Residue replacements in a minibinder against a Flavobacteriaceae intein N-terminal splicing region

The target was an intein N-terminal splicing region from Flavobacteriaceae.

Target sequence: MKKILIGIFFLGLTNLIYSQTAFHPESFFSKIKTLSTVNAAYINNVFDANNSKRVVYLENKVAEYDIKKQPLFNKEFESYIVVFEEHNNYQGSINATYDENGEIINTHEKFKNIKLPFLVLNVINKTYPGFIIQSNFYIVNYSKNKATKKFFKVKIEKEGEIKSLKINPEGKII

Starting binder sequence: MSLKIRIIASFTVDDDDDDALTREQYRERALRILRRAREELDDDDDVEVEFAIEVTYDGDSGTETIRLED

Backbone model:
Amino acid sequence: MKKILIGIFFLGLTNLIYSQTAFHPESFFSKIKTLSTVNAAYINNVFDANNSKRVVYLENKVAEYDIKKQPLFNKEFESYIVVFEEHNNYQGSINATYDENGEIINTHEKFKNIKLPFLVLNVINKTYPGFIIQSNFYIVNYSKNKATKKFFKVKIEKEGEIKSLKINPEGKII
Amino acid sequence: MSLKIRIIASFTVDDDDDDALTREQYRERALRILRRAREELDDDDDVEVEFAIEVTYDGDSGTETIRLED
């Protein structure tokens, strides 16, 4: 992983960055800015390159959100629950709890009917041949300093027989 | 992609505090904060924002969620 270390060293000389904008500085700064967000721990735990664009988009919105710059922000409030909802037919949401410093304490993500990863499709087809996938939910539970839980709830059917499966992103039925 | 954001700010009231306000006073204070927040909110065609304040009265006597009404 060619990492933040190169970017951090370069960012550590931020005054020099303005002096040395000889290459694609905007793209480079965007990558470094994303990696140095206040909520990097959240995005590092929930991000998956195989996730649908719907999930990635909303997770990035959660990670970028700065509760301290919002008009409702007040130091006397103990916490902020922020619900990010898709404003369309997709039915996806992320509930994120921010503390008074803008750090994410926990999140719950639920997305209806996203594109299933190949490993999930494969285990269903092998274990339940002839079943048709009717619907799914993608669920992510994140809490600071705890293992992140990610899974799909998949409803399948064959000739009126309905099964509900819980499958992790690696293709293991749980 | 269109986005809806709902922000719920929370605080707890100590029922044993001699300086505690009444529930109606806390509600009026919350409504004033919400009105100011709505007035300061920048419009964004791609983002819809709603605010609420949740007040929890210590000792499990209740939780009230306060929203602006149009």

All structures and outcomes described here were predicted by computation, and none was measured.

The first variant, E48Y, replaced a glutamate on the binder's second strand that hydrogen-bonded to target H87. Predicted binding held about steady, so the starting design remained the current lead. The tyrosine made no lasting contact, suggesting that the bond was dispensable.

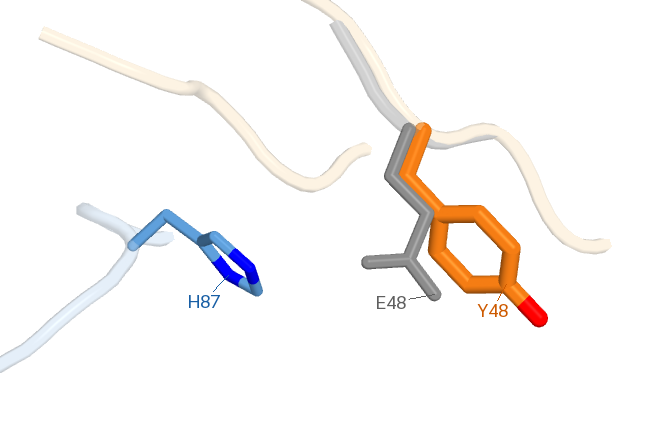
E48Y beside target H87, with the old side chain gray, the new one orange and target residues blue. Here and below, any dashes link polar atoms that lie close in one sampled model; a bond that most other predictions lack is treated as absent in the text.

L3F enlarged a first-strand leucine that lay against target K61 and F84. The bottom line was poorer predicted binding. The phenylalanine kept both contacts and added target Y57 and L58, so the contacts did not explain the decline.

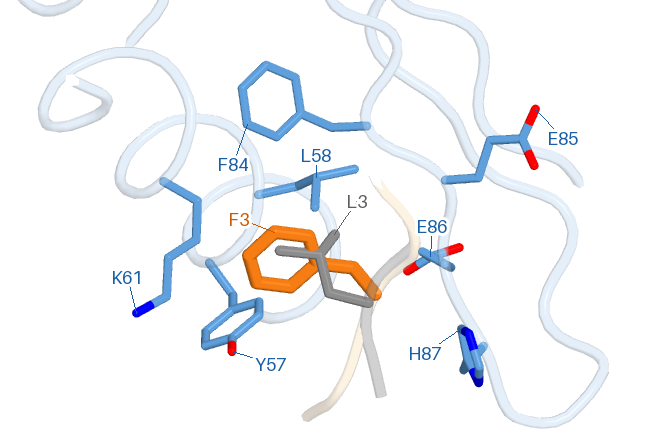
L3F among target Y57, L58, K61 and F84.

M1R+L34A+A37R+I53M altered the binder's N-terminus, which touched target Y57, E86 and Y90, and three helix and strand positions near target P71, L72 and F77. Predicted recognition was far poorer than in the current lead. No reliable binding arrangement emerged, and no single replacement could be blamed.

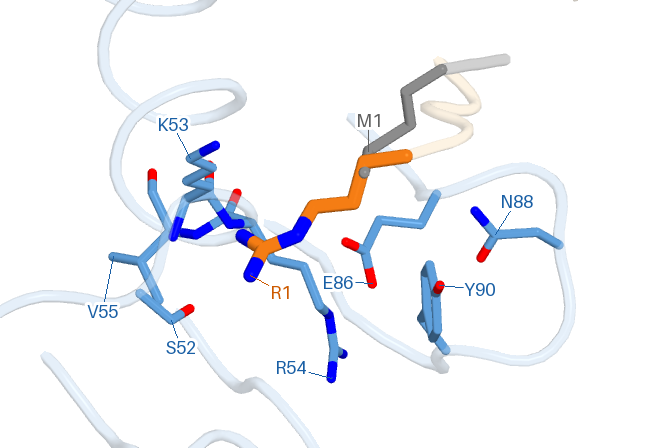
M1R overlaid on the earlier pose, near target E86, N88 and Y90.

A9L replaced a first-strand alanine nestled among target L72, F77 and Y80. Bearing it, the binder was predicted to bind far less strongly. It could not be placed with confidence, probably because a space suited to a methyl group could not accommodate leucine.

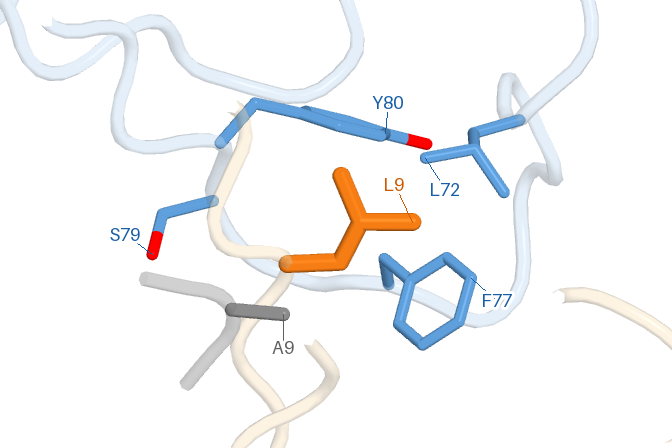
A9L among target L72, F77, S79 and Y80.

K4H+R6H+L41F+A52I changed two first-strand residues paired with the backbone of target E85 and V83, and two that grazed target P71 and L72. Binder R6 also formed a salt bridge with target E85. The set underperformed the current lead in predicted binding. The backbone bonds survived, and binder H4 and F41 met target H87 and P71, respectively. However, the binder shifted, losing the salt bridge and its I5 contact with target Y65, which may have outweighed those additions.

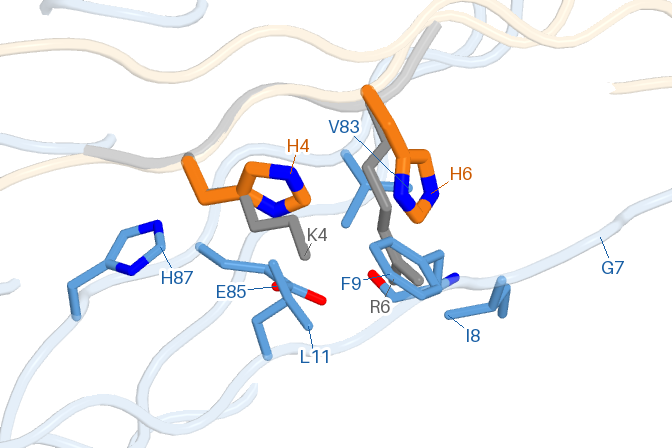
R6H and K4H near target V83, E85 and H87, with the old binder overlaid on the new pose.

L3R+I5Y+S10V+T12V replaced two first-strand residues resting on target K61, Y65 and F84, and two hydrogen-bonded to the E78–S79 stretch of the target. It was notable for impairing predicted binding. Binder R3 bonded to target Y57 but sat near K61, inviting charge repulsion. Binder V10 added contacts with target S79 and I81, while the contact with target Y65 and the hydrogen bonds from binder positions 4 and 12 disappeared. The repulsion or any of these losses could have contributed.

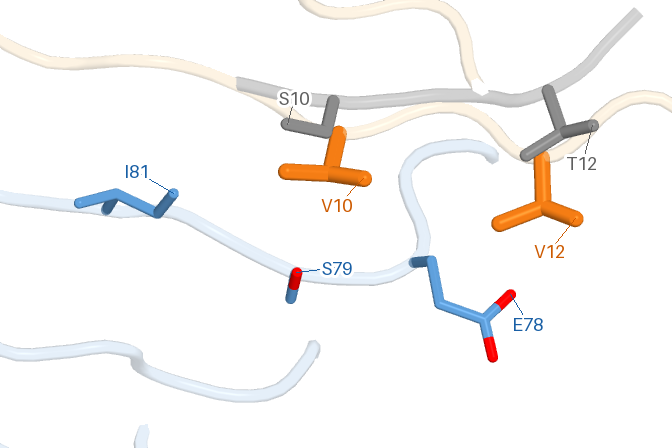
S10V and T12V beside target E78, S79 and I81.

L3T+A9E+A37Y+A52W changed the leucine beside target K61 and F84 and three alanines near target L72. For this set, predicted binding was far lower. No dependable complex formed. Burying a charge at binder position 9 was one plausible cause, though it was not isolated.

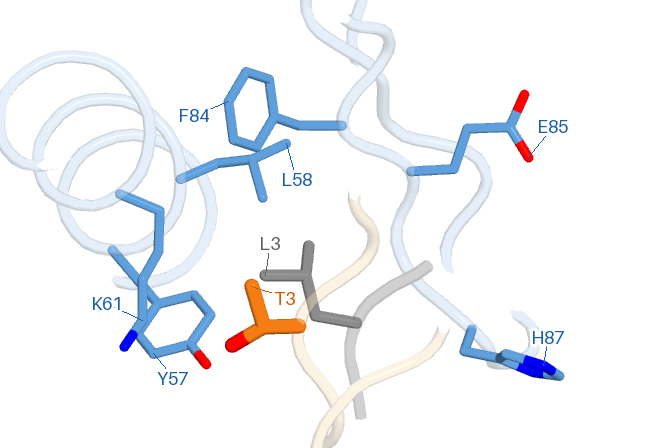
L3T overlaid on the earlier pose, near target K61 and F84.

I5Y+R6K+A9V+T12V affected first-strand contacts with target Y65 and F84, V83 and E85, the pocket around F77, and E78, respectively. The upshot was much poorer predicted binding. The binder's placement became uncertain. Crowding at its position 9 would fit the A9L result, although the other replacements may have contributed.

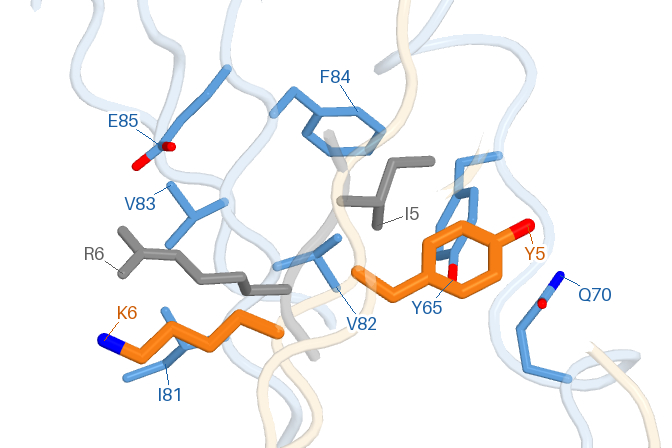
I5Y and R6K overlaid on the earlier pose, near target Y65, V83, F84 and E85.

M1L+L3F+L41K+I53L changed binder residues touching target Y57, E86 and Y90 (M1), K61 and F84 (L3), P71 only faintly (L41), and L72 and F77 (I53). Predicted recognition was poorer than in the current lead. Binder L1 traded its partners for target H87, F3 again added target Y57 and L58, and binder I7 reached target I67. The decline was consistent with L3F alone but could not be assigned to it.

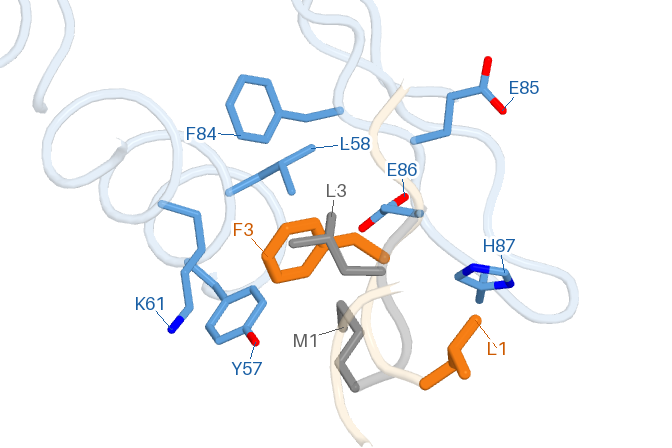
L3F and M1L near target Y57, L58, K61, F84 and H87.

I53L alone altered the second-strand isoleucine against target L72 and F77. With it, the binder was expected to bind less strongly. Leucine kept both partners, but the binder shifted, suggesting that side-chain shape mattered as well as hydrophobicity.

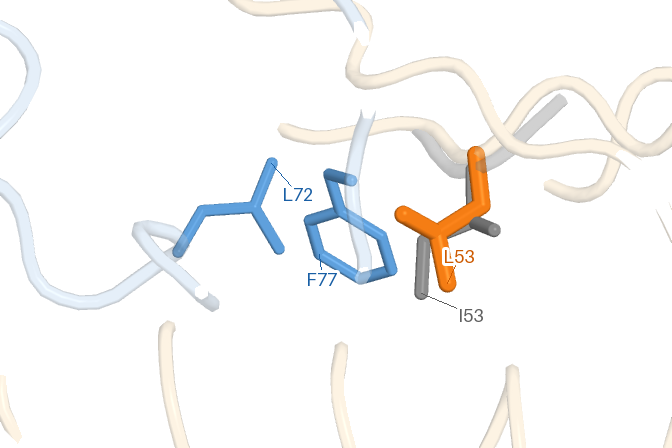
I53L beside target L72 and F77, with the old binder overlaid on the new pose.

K4T replaced a first-strand lysine whose backbone paired with target E85. It roughly matched the current lead in predicted binding and was not kept. The pairing persisted, and a new hydrogen bond to target H87 may have offset the lost contact between binder L3 and target K61.

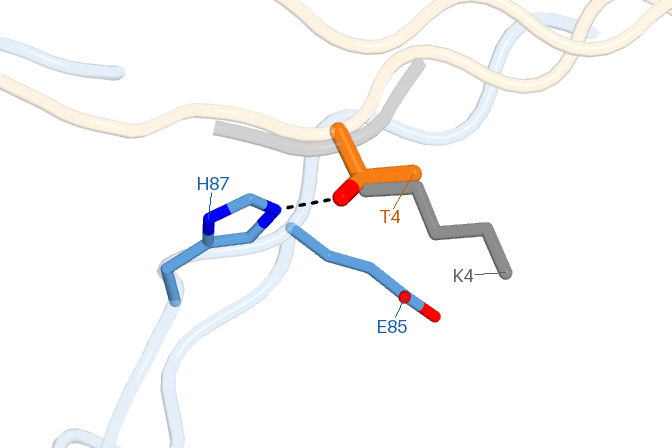
K4T beside target E85 and H87, with the old binder overlaid on the new pose.

I8T changed a first-strand isoleucine that met target I81 only through backbone hydrogen bonding. It merited attention for improving predicted binding, and became the current lead. The residue's contacts were unchanged and did not explain the gain, though threonine may have suited an exposed strand position by staying β-branched while adding polarity.

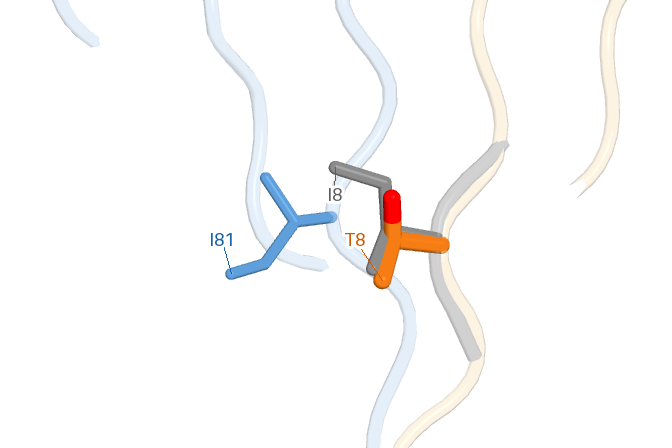
I8T beside target I81.

I7V shortened the neighboring isoleucine, which in the current lead touched target Y65, L72 and V82. For I7V, predicted binding was higher, and it was carried forward with I8T. Valine retained target L72 and V82 but gave up Y65. The smaller side chain perhaps let the paired strands settle more comfortably.

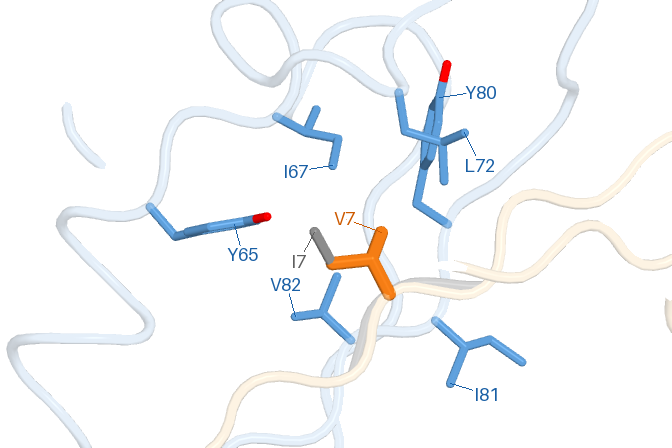
I7V among target Y65, L72 and V82.

A37K replaced a helix alanine lying against target P71 and L72. The net result was far poorer predicted binding. Lysine touched target P71 and bonded to its backbone, but no longer reached L72. Binder V7, R29 and E40 also lost target L72, E76 and P71, respectively, suggesting that the long side chain pushed the helix away.

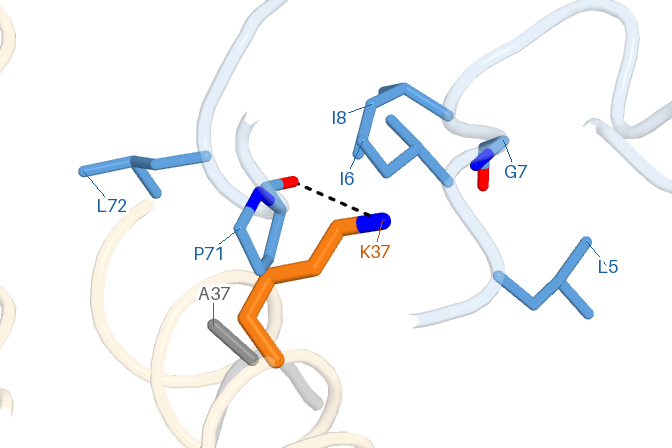
A37K near target P71 and L72, with the old binder overlaid on the new pose.

R67E reversed the charge of a binder loop residue with no stable target contact. Predicted recognition was about equal to that of the current lead, which was retained. Glutamate likewise made no lasting contact, probably lying too far away to matter.

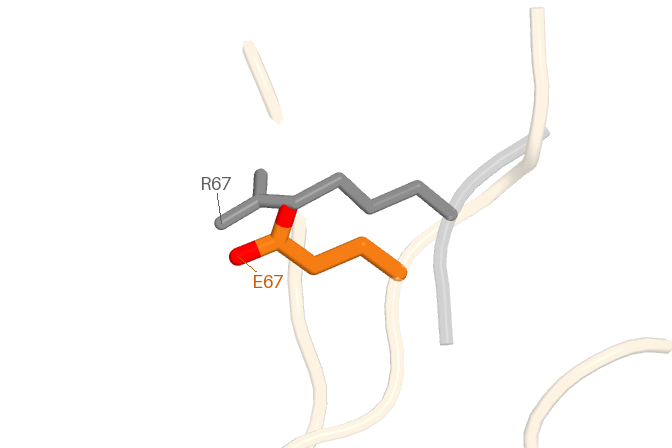
R67E, with no target residue close enough to be drawn.

A37G removed the helix methyl group facing target P71 and L72. Carrying it, the binder was predicted to bind less strongly. Glycine only brushed target P71 and may also have loosened the helix. Together with A37K, this suggested a space sized for alanine.

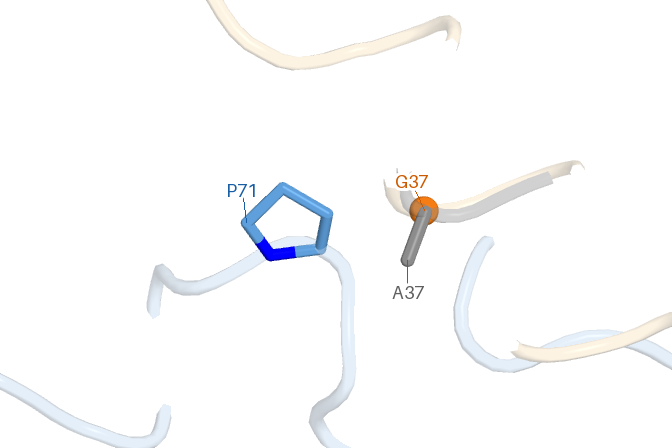
A37G beside target P71, with the old binder overlaid on the new pose.

S2L+I5L+A9V+T12D altered binder residues contacting target H87, Y65 and F84, the pocket around F77, and E78, respectively. The set fell far short of the current lead in predicted binding. No trustworthy pose was found, as with every replacement of binder A9. Aspartate near target E78 may have added repulsion.

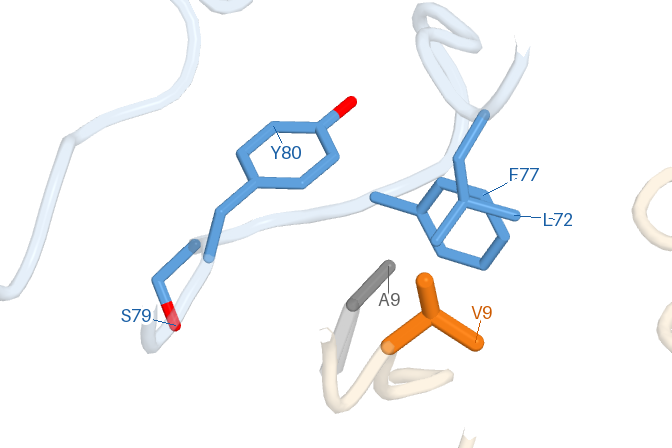
A9V overlaid on the earlier pose, among target L72, F77, S79 and Y80.

M1S+S2P+S10V+F11K changed two N-terminal residues then contacting target H87, a serine paired with the backbone of target E78 and S79, and a phenylalanine against target F77. It was notable for improving predicted binding, and became the current lead. Binder S1 grazed target N88, P2 rested on target H87, and K11 maintained contact with target F77. The hydrogen bonds from binder positions 2 and 48 to target H87 were lost. Binder V10 kept its backbone bonds and added packing against target S79 and I81. That may have helped, but S10V was never isolated and had also appeared in a poorer variant.

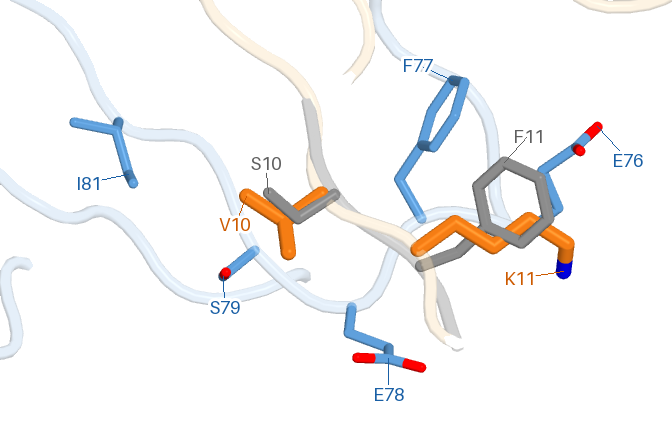
S10V and F11K near target E76, F77, E78, S79 and I81.

The best design overall carried M1S+S2P+I7V+I8T+S10V+F11K. Its interface was modelled with confidence, and its predicted binding was far better than that of the starting design.

Final binder sequence: SPLKIRVTAVKTVDDDDDDALTREQYRERALRILRRAREELDDDDDVEVEFAIEVTYDGDSGTETIRLED

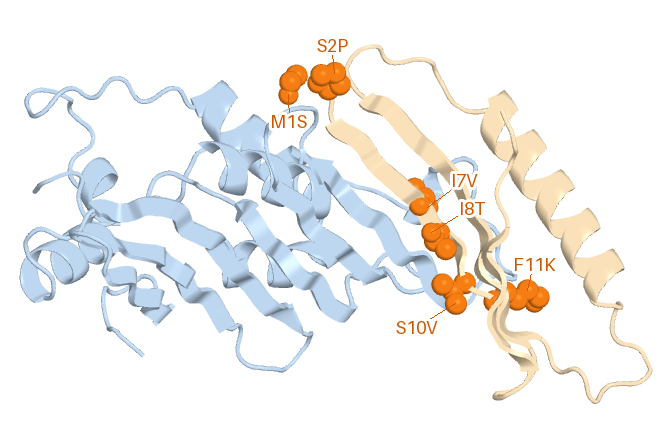
The final complex, with the target pale blue, the binder pale orange and side chains that differ from the start as orange spheres.

The predictions favored a binder whose first strand paired with target residues E78 to E85 through the backbone at binder positions 4, 6, 8 and 10. Threonine was preferred to isoleucine at position 8, and valine to isoleucine at position 7. The best design retained hydrophobic L3 and I5 near target K61, Y65 and F84, salt bridges from R6 and R29 to target E85 and E76, and hydrogen bonds from T12 to target E78. Of these, only L3 was tested alone, and binder S1, P2, V10 and K11 were supported only as a group.

Around target P71, L72, F77 and Y80, the predictions favored a close nonpolar fit, with alanine at binder positions 9 and 37 and isoleucine at 53. Positions 4, 48 and 67 each tolerated a replacement. The changes to avoid were anything larger than alanine at 9, long side chains or glycine at 37, phenylalanine at 3 and leucine at 53.